# Fitting a minibinder to a STAS domain

Our target is a STAS domain-containing protein from Winogradskyella, though we may be looking at just one domain of it. The site we care about spans a helical surface, the strands beside it and the loops that join them.

Here is the target: MAITIEENNGIYEVQGPLTVNTAKNFQSHCELIMNHDKQLTIDVQFLTDIDEDGIKAIHALYTNAIYKDCAFFIEGNRSKKLYEAFPFTVAAA

And here is our starting minibinder, 65 residues long: MSRVEEVIKLLEERKGKSSEEIYLVIQLIAETAYKEFGKIEDKEEKEKYMDKAAEQALKVIEKFS

A model of the two together, with the target as the first chain:
């Protein structure tokens, strides 16, 4: 099953699974947009699945944004899949 | 005031007033910074990237306020 990224009015809608088979392509695509535009907003409300490799891709995108001084935003946070996959219990340090 | 302290102050001011989603994204940014920049040996370089991570957090707070 493939992941798709479609731009709509400056927001990139992400659909499908963000997992081991899709995470690297997702990350590469997002980094190209972010580095070119100096900004990337993704909407994750239509993600169907996310695993540890998907989370690593999100971490890498924030790392790229910080290193390259780009703006990276995630919208559609109402999707339970992103929050259920993310173990935040130790991040508050 | 450092950028990190500014983020902490704004989050404390908004506790219970902003959507839960903003806090989860800020924690995601903090976890990223801890994992990536916490291992930097040079103190000035580490502080530089911690401040840059705080700048990302401030952008999120301002965008979704």
């Amino acid at each position: 099953m493939a992941i798709t990224i479609e731009e709509n009015n400056g927001i990139y809608e992400v659909q499908g699974p963000l997992t081991v088979n899709t995470a690297k392509n997702f990350q590469s695509h997002c980094e190209l947009i972010m580095n070119h535009d100096k900004q990337l907003t993704i909407d994750v409300q239509f993600l169907t699945d996310i695993d540890e490799d998907g989370i690593k891709a999100i971490h890498a995108l924030y790392t790229n944004a910080i290193y390259k001084d780009c703006a990276f935003f995630i919208e559609g946070n109402r999707s339970k899949k992103l929050y259920e996959a993310f173990p935040f219990t130790v991040a508050a340090a | 005031m450092s950028r990190v302290e500014e983020v902490i102050k704004l989050l404390e001011e908004r506790k219970g007033k902003s959507s839960e989603e903003i806090y989860l994204v800020i924690q995601l940014i903090a976890e990223t910074a801890y994992k990536e920049f916490g291992k930097i040996e040079d103190k000035e370089e580490k502080e530089k990237y911690m401040d840059k991570a705080a700048e990302q957090a401030l952008k999120v707070i301002e965008k979704f306020s």

Every structure and outcome we discuss is computed, so better and worse reflect predictions rather than measured affinities.

The binder presents two helices. Helix 2 lies across the target's His59, Tyr62, Phe86 and Phe88, while helix 3 runs from the target's Ile66 and Tyr67 to the strand carrying Phe73 and Glu75. A script chooses the substitutions, and each design is built on and compared with the best so far, which we'll call the template.

## Around the target's Tyr62 and Ile66

We begin with V25S, on helix 2, where the valine only grazes the target's Tyr62 and Asn77. It is through this single substitution that the binder is modified, and its predicted affinity rises. Ser25 now hydrogen bonds to target Tyr62, so a small polar group may suit the edge of that ring. Other contacts shift as well. Binder Leu24 gains the target's Asn77 and Leu82, binder Gln56 trades a bond to the target's Cys70 backbone for contact with Tyr62, and binder Lys52 leaves target Ile66. This design becomes the template.

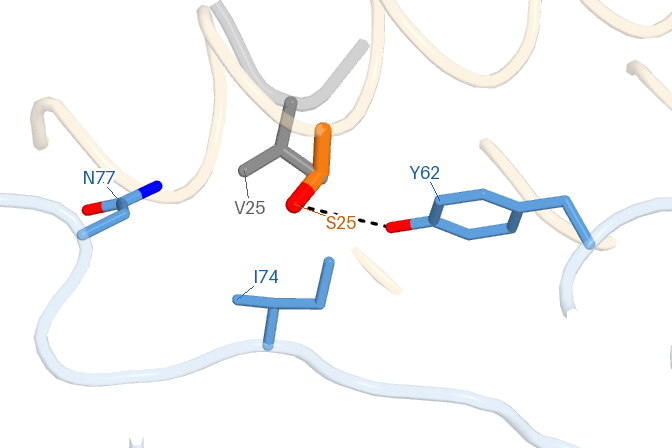
V25S, with the old side chain in gray, the new one in orange, and the target's Tyr62, Ile74 and Asn77 in blue. Throughout, dashed lines are the polar contacts of just the one model drawn; the discussion ignores those that don't recur across predictions.

Now take S25Y/I29R. Both old residues meet target Tyr62, the serine through its hydrogen bond and the isoleucine through packing. So, this design versus the template: it is predicted to bind far more weakly. No reliable bound arrangement emerges. A tyrosine may crowd the target's ring, or arginine may bring charge into a nonpolar contact, and we can't separate the two. We keep the template.

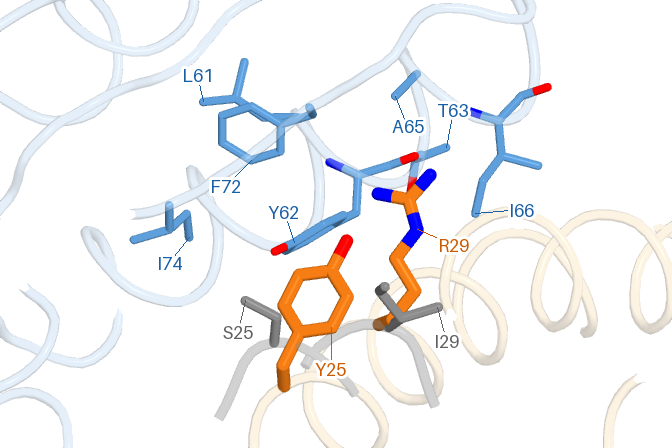
S25Y/I29R overlaid on the template's pose, near the target's Tyr62, Ile66 and Phe72.

In F37D/A53Y, one substitution falls on each helix. Binder Phe37 rests against the target's Ile66 and Tyr67, and binder Ala53 just brushes that same isoleucine. If you make these substitutions, predicted binding goes down sharply, and the binder can no longer be placed with confidence. Plausibly, aspartate is a poor partner for this hydrophobic patch, or tyrosine needs more room than alanine leaves it.

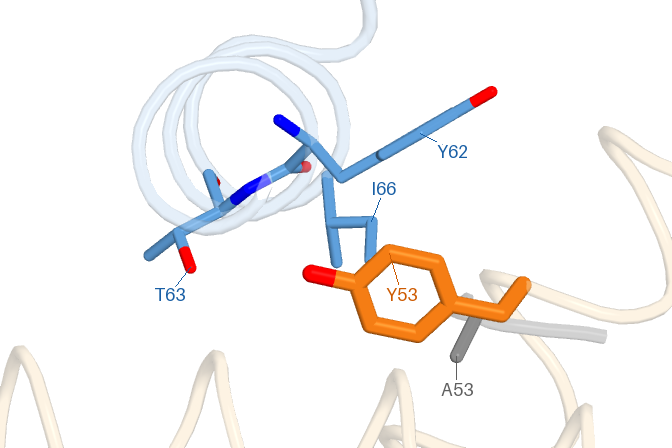
A53Y overlaid on the template's pose, beside the target's Tyr62, Thr63 and Ile66.

## The target's Phe73 strand and Phe88 loop

Next comes E36A/K59H. On helix 2, Glu36 touches target Thr63. On helix 3, Lys59 makes a salt bridge with target Asp69 and lies against target Phe73. For this design, computed affinity relative to the template falls steeply, leaving no trustworthy complex to inspect. Histidine is shorter than lysine and mostly uncharged, so a lost salt bridge is a reasonable suspect, although the alanine could contribute too.

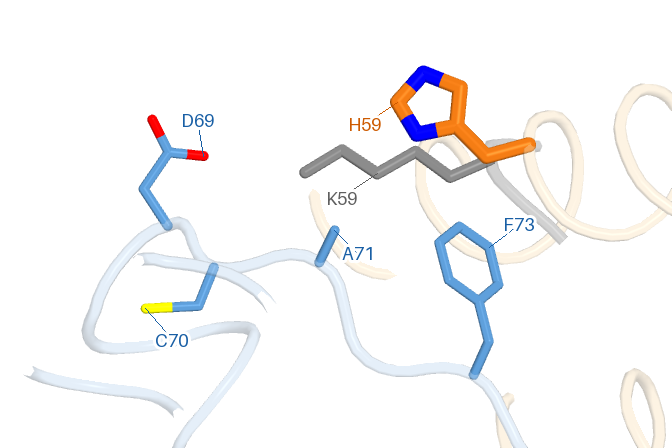
K59H with the target's Asp69, Cys70, Ala71 and Phe73.

Y23M replaces a helix 2 tyrosine that leans on target Phe88. The predicted binding outlook is likely neutral. Methionine finds no lasting contact with the target, which suggests that this particular meeting of rings adds little. The template keeps its tyrosine.

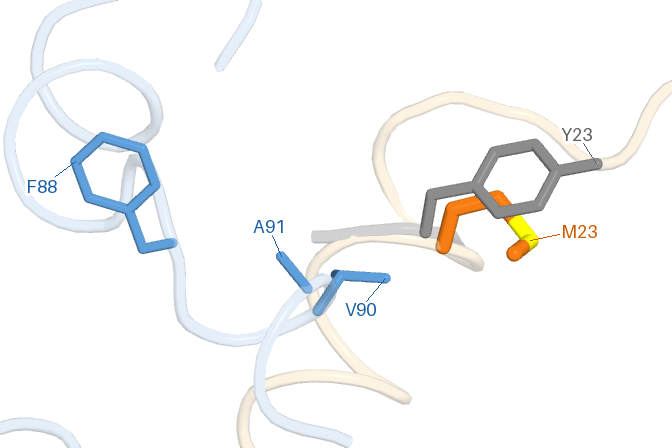
Y23M with the target's Phe88, Val90 and Ala91.

What about K63L? Near the end of helix 3, Lys63 lies on target Phe73 and forms a salt bridge with target Glu75. Following K63L, the modelled complex shows severely impaired binding, with no dependable geometry. Here we have a single substitution to interpret. Lysine offers a hydrocarbon stem to the ring and a positive tip to the carboxylate. Leucine offers only hydrocarbon, so the charge and reach probably matter.

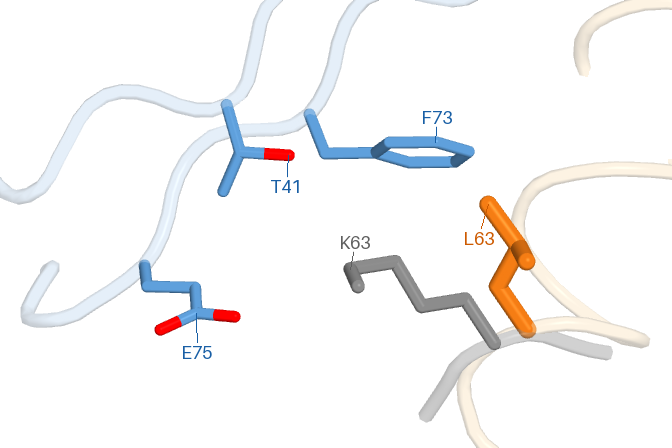
K63L overlaid on the template's pose, by the target's Thr41, Phe73 and Glu75.

E31K/K59E reverses two charges. Binder Glu31 lightly touches the target's His59 and Phe86, while binder Lys59 pairs with target Asp69 and rests on target Phe73. With the binder modified in this way, its predicted affinity falls a long way, and its placement becomes uncertain. A glutamate facing the target's aspartate would be expected to repel it, though we haven't isolated that effect from the reversal on helix 2.

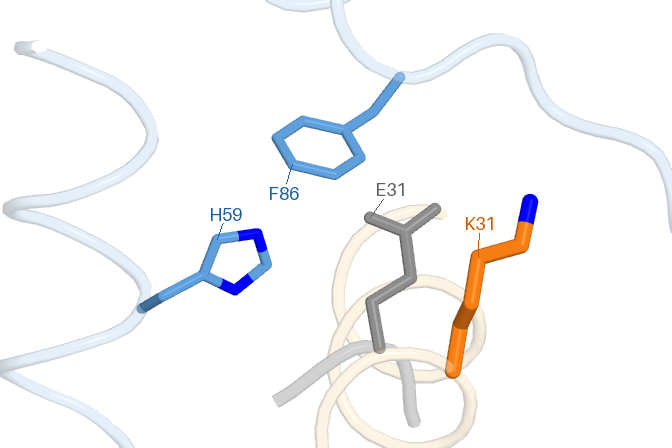
E31K overlaid on the template's pose, next to the target's His59 and Phe86.

L28M/F64L keeps both positions hydrophobic. In the middle of helix 2, Leu28 sits against the target's Tyr62 and Phe86, and at the end of helix 3, Phe64 covers the target's Phe73 and Glu75. So, this design versus the template: they are predicted to bind about equally.

The methionine keeps leucine's partners and adds target Ile74, while the new leucine only skims the target's Ile74 and Glu75. Binder Glu21 gains a hydrogen bond to the target's Gly76 backbone, but binder Ser25 and Gln56 lose their interactions with target Tyr62. Gains and losses may simply cancel, and neither substitution is kept.

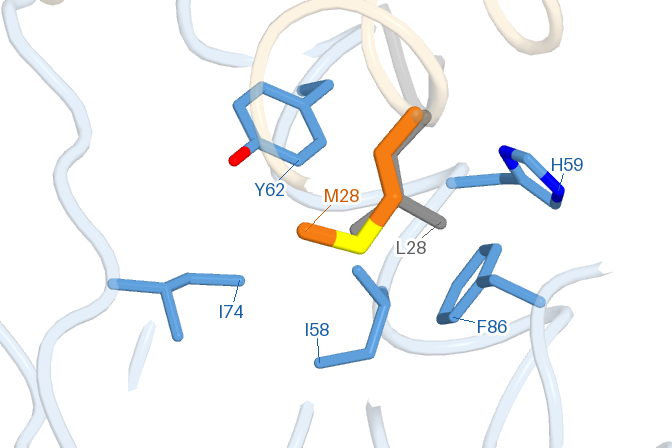
L28M among the target's Ile58, His59, Tyr62, Ile74 and Phe86.

E21L takes us to the start of helix 2, where the glutamate rests on target Asn77. If you make this substitution, predicted binding stays roughly put. Leucine settles against the target's Ile74 and Glu75 instead, while binder Leu24 loses target Asn77 and binder Ser25 loses its hydrogen bond. That bond has now gone twice without a net cost, so it may not be the whole reason serine helps. The template stands.

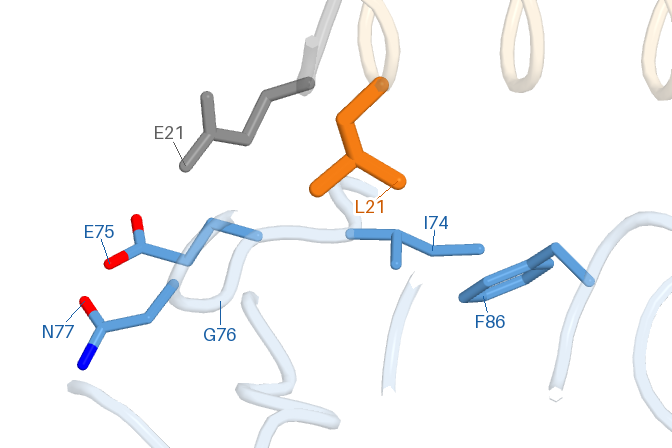
E21L with the target's Ile74, Glu75, Gly76 and Asn77.

Consider Q27V/K59R. Binder Gln27 scarcely reaches the target's Pro87 and Thr89, and binder Lys59, you'll recall, engages the target's Asp69 and Phe73. For this design, predicted affinity stays about level with the template. Valine touches target Phe88. Arginine preserves both of lysine's interactions and adds contact with target Ala71 and a hydrogen bond to the target's Cys70 backbone. Set beside the histidine and glutamate designs, this fits a preference for a long, positive side chain. The extra contacts bring no clear advantage, so we keep the template.

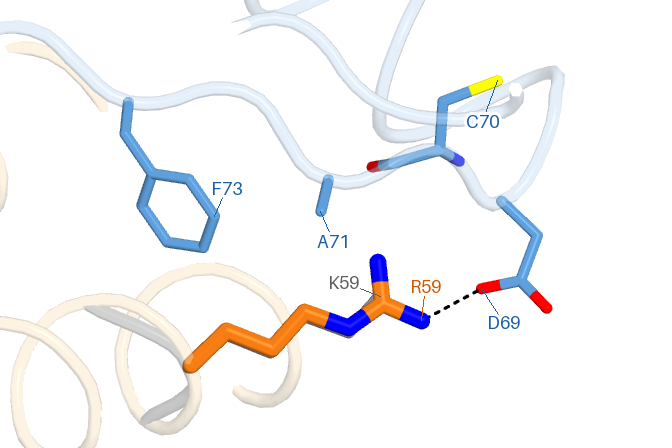
K59R with the target's Asp69, Cys70, Ala71 and Phe73.

## Along the target's helix, from His59 to Tyr67

L28Y/F37P changes two hydrophobic residues on helix 2. The leucine contacts the target's Tyr62 and Phe86, and the phenylalanine contacts its Ile66 and Tyr67. The predicted binding outlook is strongly negative, and no convincing complex appears. A rigid tyrosine may not fit where leucine and flexible methionine do. Proline, which lacks a backbone hydrogen bond donor, may also disturb the end of the helix.

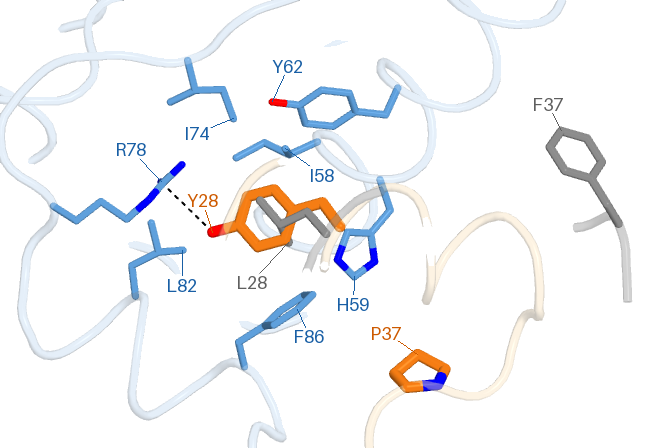
L28Y/F37P, with the target's Ile58, Tyr62, Leu82 and Phe86 drawn.

In E20R/T32V, we replace binder Glu20, which lies against target Tyr83, and binder Thr32, which hydrogen bonds to target His59 and touches the target's Tyr62 and Thr63. Following these substitutions, the complex shows improved predicted binding. Arg20 keeps the tyrosine contact and adds a backbone hydrogen bond with target Asn77. Val32 nestles against the target's His59 and Thr63, with threonine's shape but no hydroxyl. The gain could come from the new bond, the less polar packing, or both. We carry both substitutions into the new template.

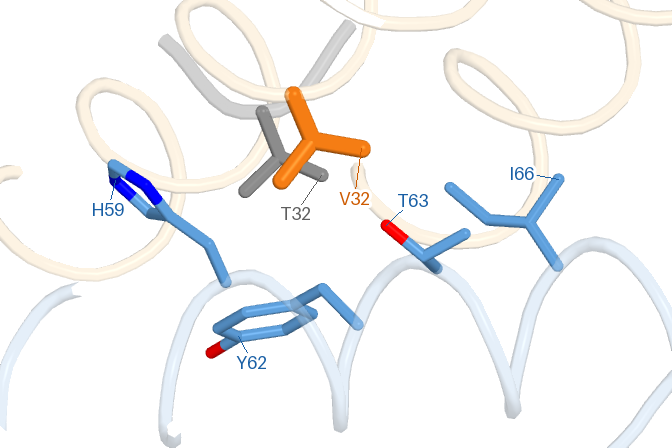
T32V beside the target's His59, Tyr62, Thr63 and Ile66.

Over on helix 3 we have Y49F/V60N. The tyrosine rests on target Tyr67, and the valine on target Phe73. It is through this pair that the binder is modified, and its computed affinity rises. Phe49 touches the target's Ile66 as well as Tyr67. Asn60 retains valine's contact and hydrogen bonds to the backbone of target Phe72.

Nearby, binder Glu36 gains a hydrogen bond to target Tyr67, and binder Ala53 and Gln56 close in on target Ile66. Binder Phe37 lets go of that patch, and binder Ser25 loses its bond to target Tyr62. Helix 3 seems better seated, perhaps because an amide can satisfy the strand's backbone where valine cannot, but the credit belongs to the pair. This is now our template.

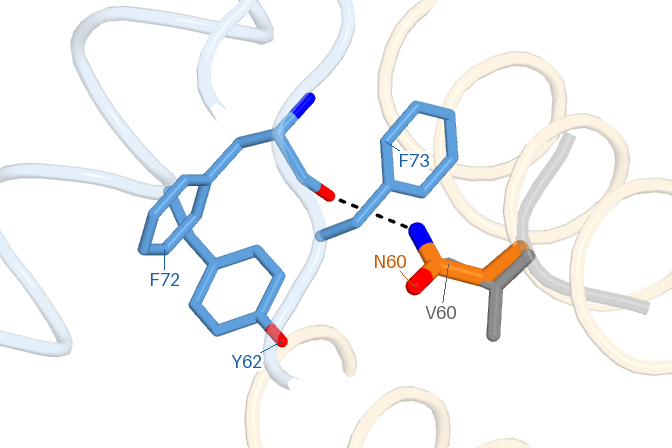
V60N with the target's Tyr62, Phe72 and Phe73.

K35E reverses the charge of a helix 2 lysine that has no consistent contact with the target. So, K35E versus the template: predicted binding is much the same. The glutamate does form a hydrogen bond with target His59, but it may gain little over bonding to water. We stay with lysine.

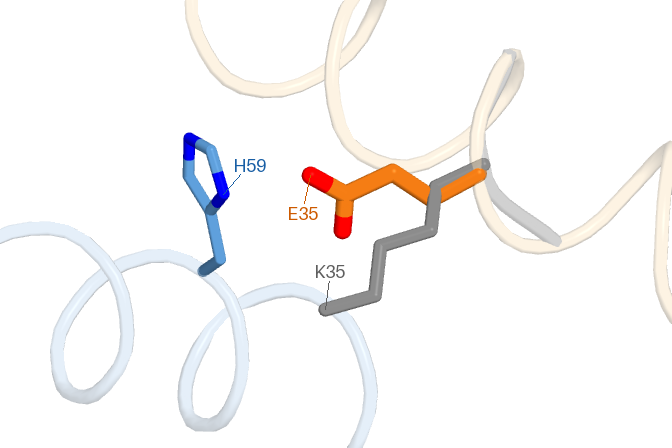
K35E and the target's His59.

## The target's backbone at Cys70 and Phe72

Now look at Q27Y/Q56N. In the current template, Gln27 on helix 2 lies against the target's Phe86 and Phe88. Gln56 on helix 3 touches target Ile66 and hydrogen bonds to the target's backbone at Cys70 and Phe72. If you make both substitutions, predicted binding goes down a great deal, and the binder has no well-defined position. From this design alone, we could suspect either the bulkier ring or the shorter amide.

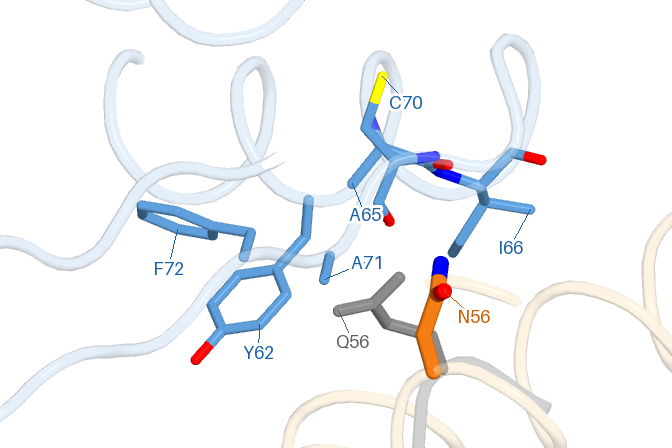
Q56N overlaid on the template's pose, near the target's Ile66, Cys70 and Phe72.

Then we have Q56N by itself, changing only the glutamine that makes those backbone bonds. For this design, expected affinity falls far below the template's, again without a credible complex. So this substitution is enough on its own. Asparagine carries the same amide on a chain one methylene shorter, and the likely trouble is reach, since the target's backbone can hardly move to meet it. The effect of Q27Y remains unknown.

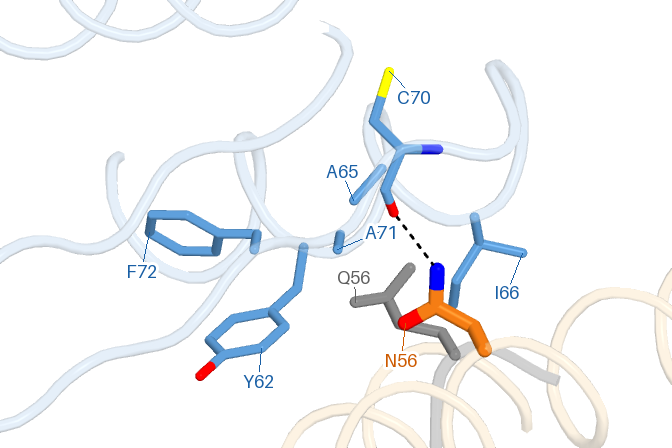
Q56N with the target's Ile66, Cys70, Ala71 and Phe72.

K35E/Q56N combines substitutions at the binder's unengaged lysine and its backbone-bonding glutamine. The computed binding outlook is, once more, strongly negative, with no reliable arrangement of the two proteins. Whatever the glutamate offers target His59, it apparently cannot make up for the shortened amide. The template is unchanged.

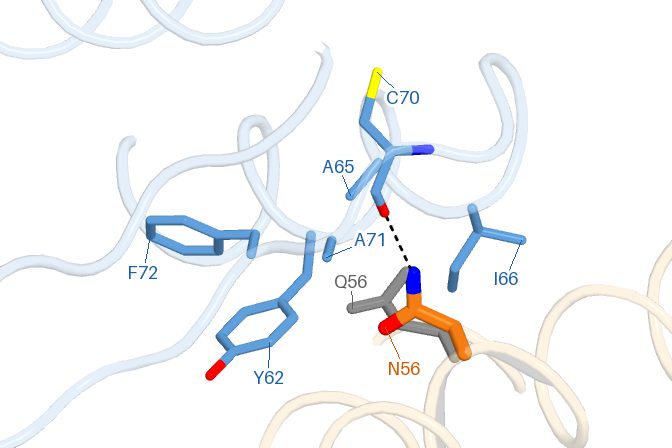
Q56N from the K35E/Q56N design, with the target's Tyr62, Ile66, Cys70 and Phe72.

## Beside the target's Asn77, Tyr67 and His59

E21P/I40L changes Glu21, early in helix 2 and touching target Asn77, and Ile40, a binder loop residue in faint contact with target Tyr67. Following these substitutions, the complex shows impaired predicted binding. Both new residues keep those contacts, and binder Glu36 even adds packing against target Tyr67, so the contacts don't explain the decline. Proline may strain the start of the helix, but that is a guess. Neither substitution goes forward.

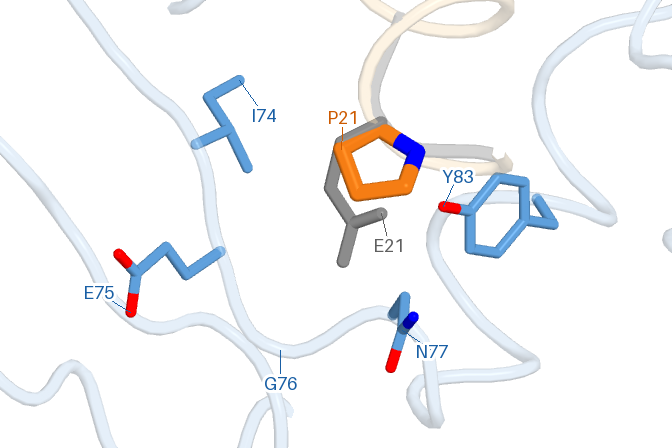
E21P near the target's Glu75, Gly76, Asn77 and Tyr83.

In E31M/K52V, the old helix 2 glutamate hydrogen bonds to target His59 and presses against both that histidine and target Phe86. The old helix 3 lysine only grazes target Ile66. With the binder modified through this pair, its predicted affinity falls sharply, and we get no dependable picture of the contacts. Methionine would give up the hydrogen bond, and beta-branched valine is a poorer helix former than lysine, so either could be responsible. We keep the template.

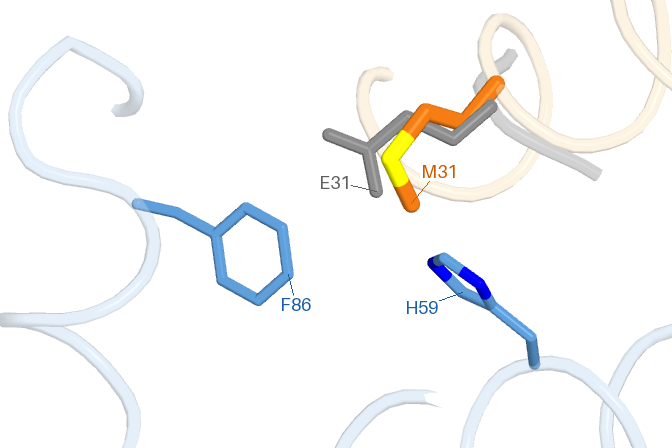
E31M overlaid on the template's pose, beside the target's His59 and Phe86.

## The interface as a whole

The best design overall carries E20R/V25S/T32V/Y49F/V60N. It is predicted to bind far better than the starting minibinder, with a confidently modelled interface.

Here is its sequence: MSRVEEVIKLLEERKGKSSREIYLSIQLIAEVAYKEFGKIEDKEEKEKFMDKAAEQALKNIEKFS

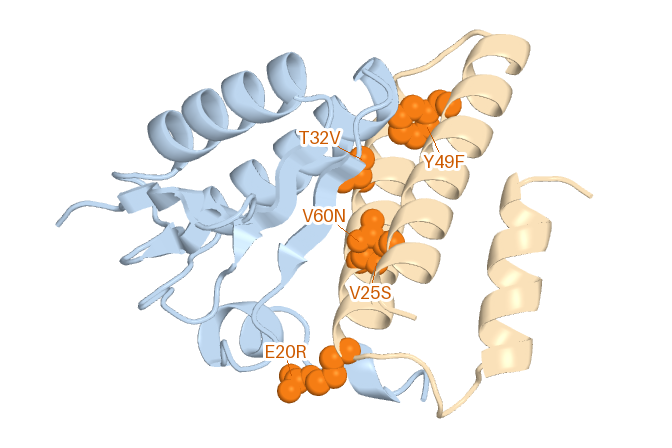
The final complex, with the target in pale blue, the binder in pale orange, and side chains that differ from the start as orange spheres.

So what does this target want? Along its strand, the predictions favor polar side chains with enough reach. The clearest cases, each tested by a single substitution, are binder Gln56, bonding to the target's Cys70 and Phe72 backbone, and binder Lys63, pairing with target Glu75. Paired substitutions also support lysine or arginine at binder position 59, opposite target Asp69, and the binder's Asn60 together with Phe49.

Across the target's helical face, the predictions favor moderately sized hydrophobic residues on the binder: leucine or methionine at 28, and Val32 in company with Arg20. Small serine is preferred to valine at 25. The binder's Leu24, Ile29 and Glu31 also carry contacts here, though none is tested alone, while its positions 23 and 35 look more forgiving.

Above all, the predictions argue against shortening the binder's Gln56 or trading its Lys63 for leucine. More tentatively, because those substitutions come in pairs, they discourage losing the positive charge at binder position 59, replacing Glu31, putting tyrosine at 25, 28 or 53, adding charge at 29 or 37, and placing proline in helix 2.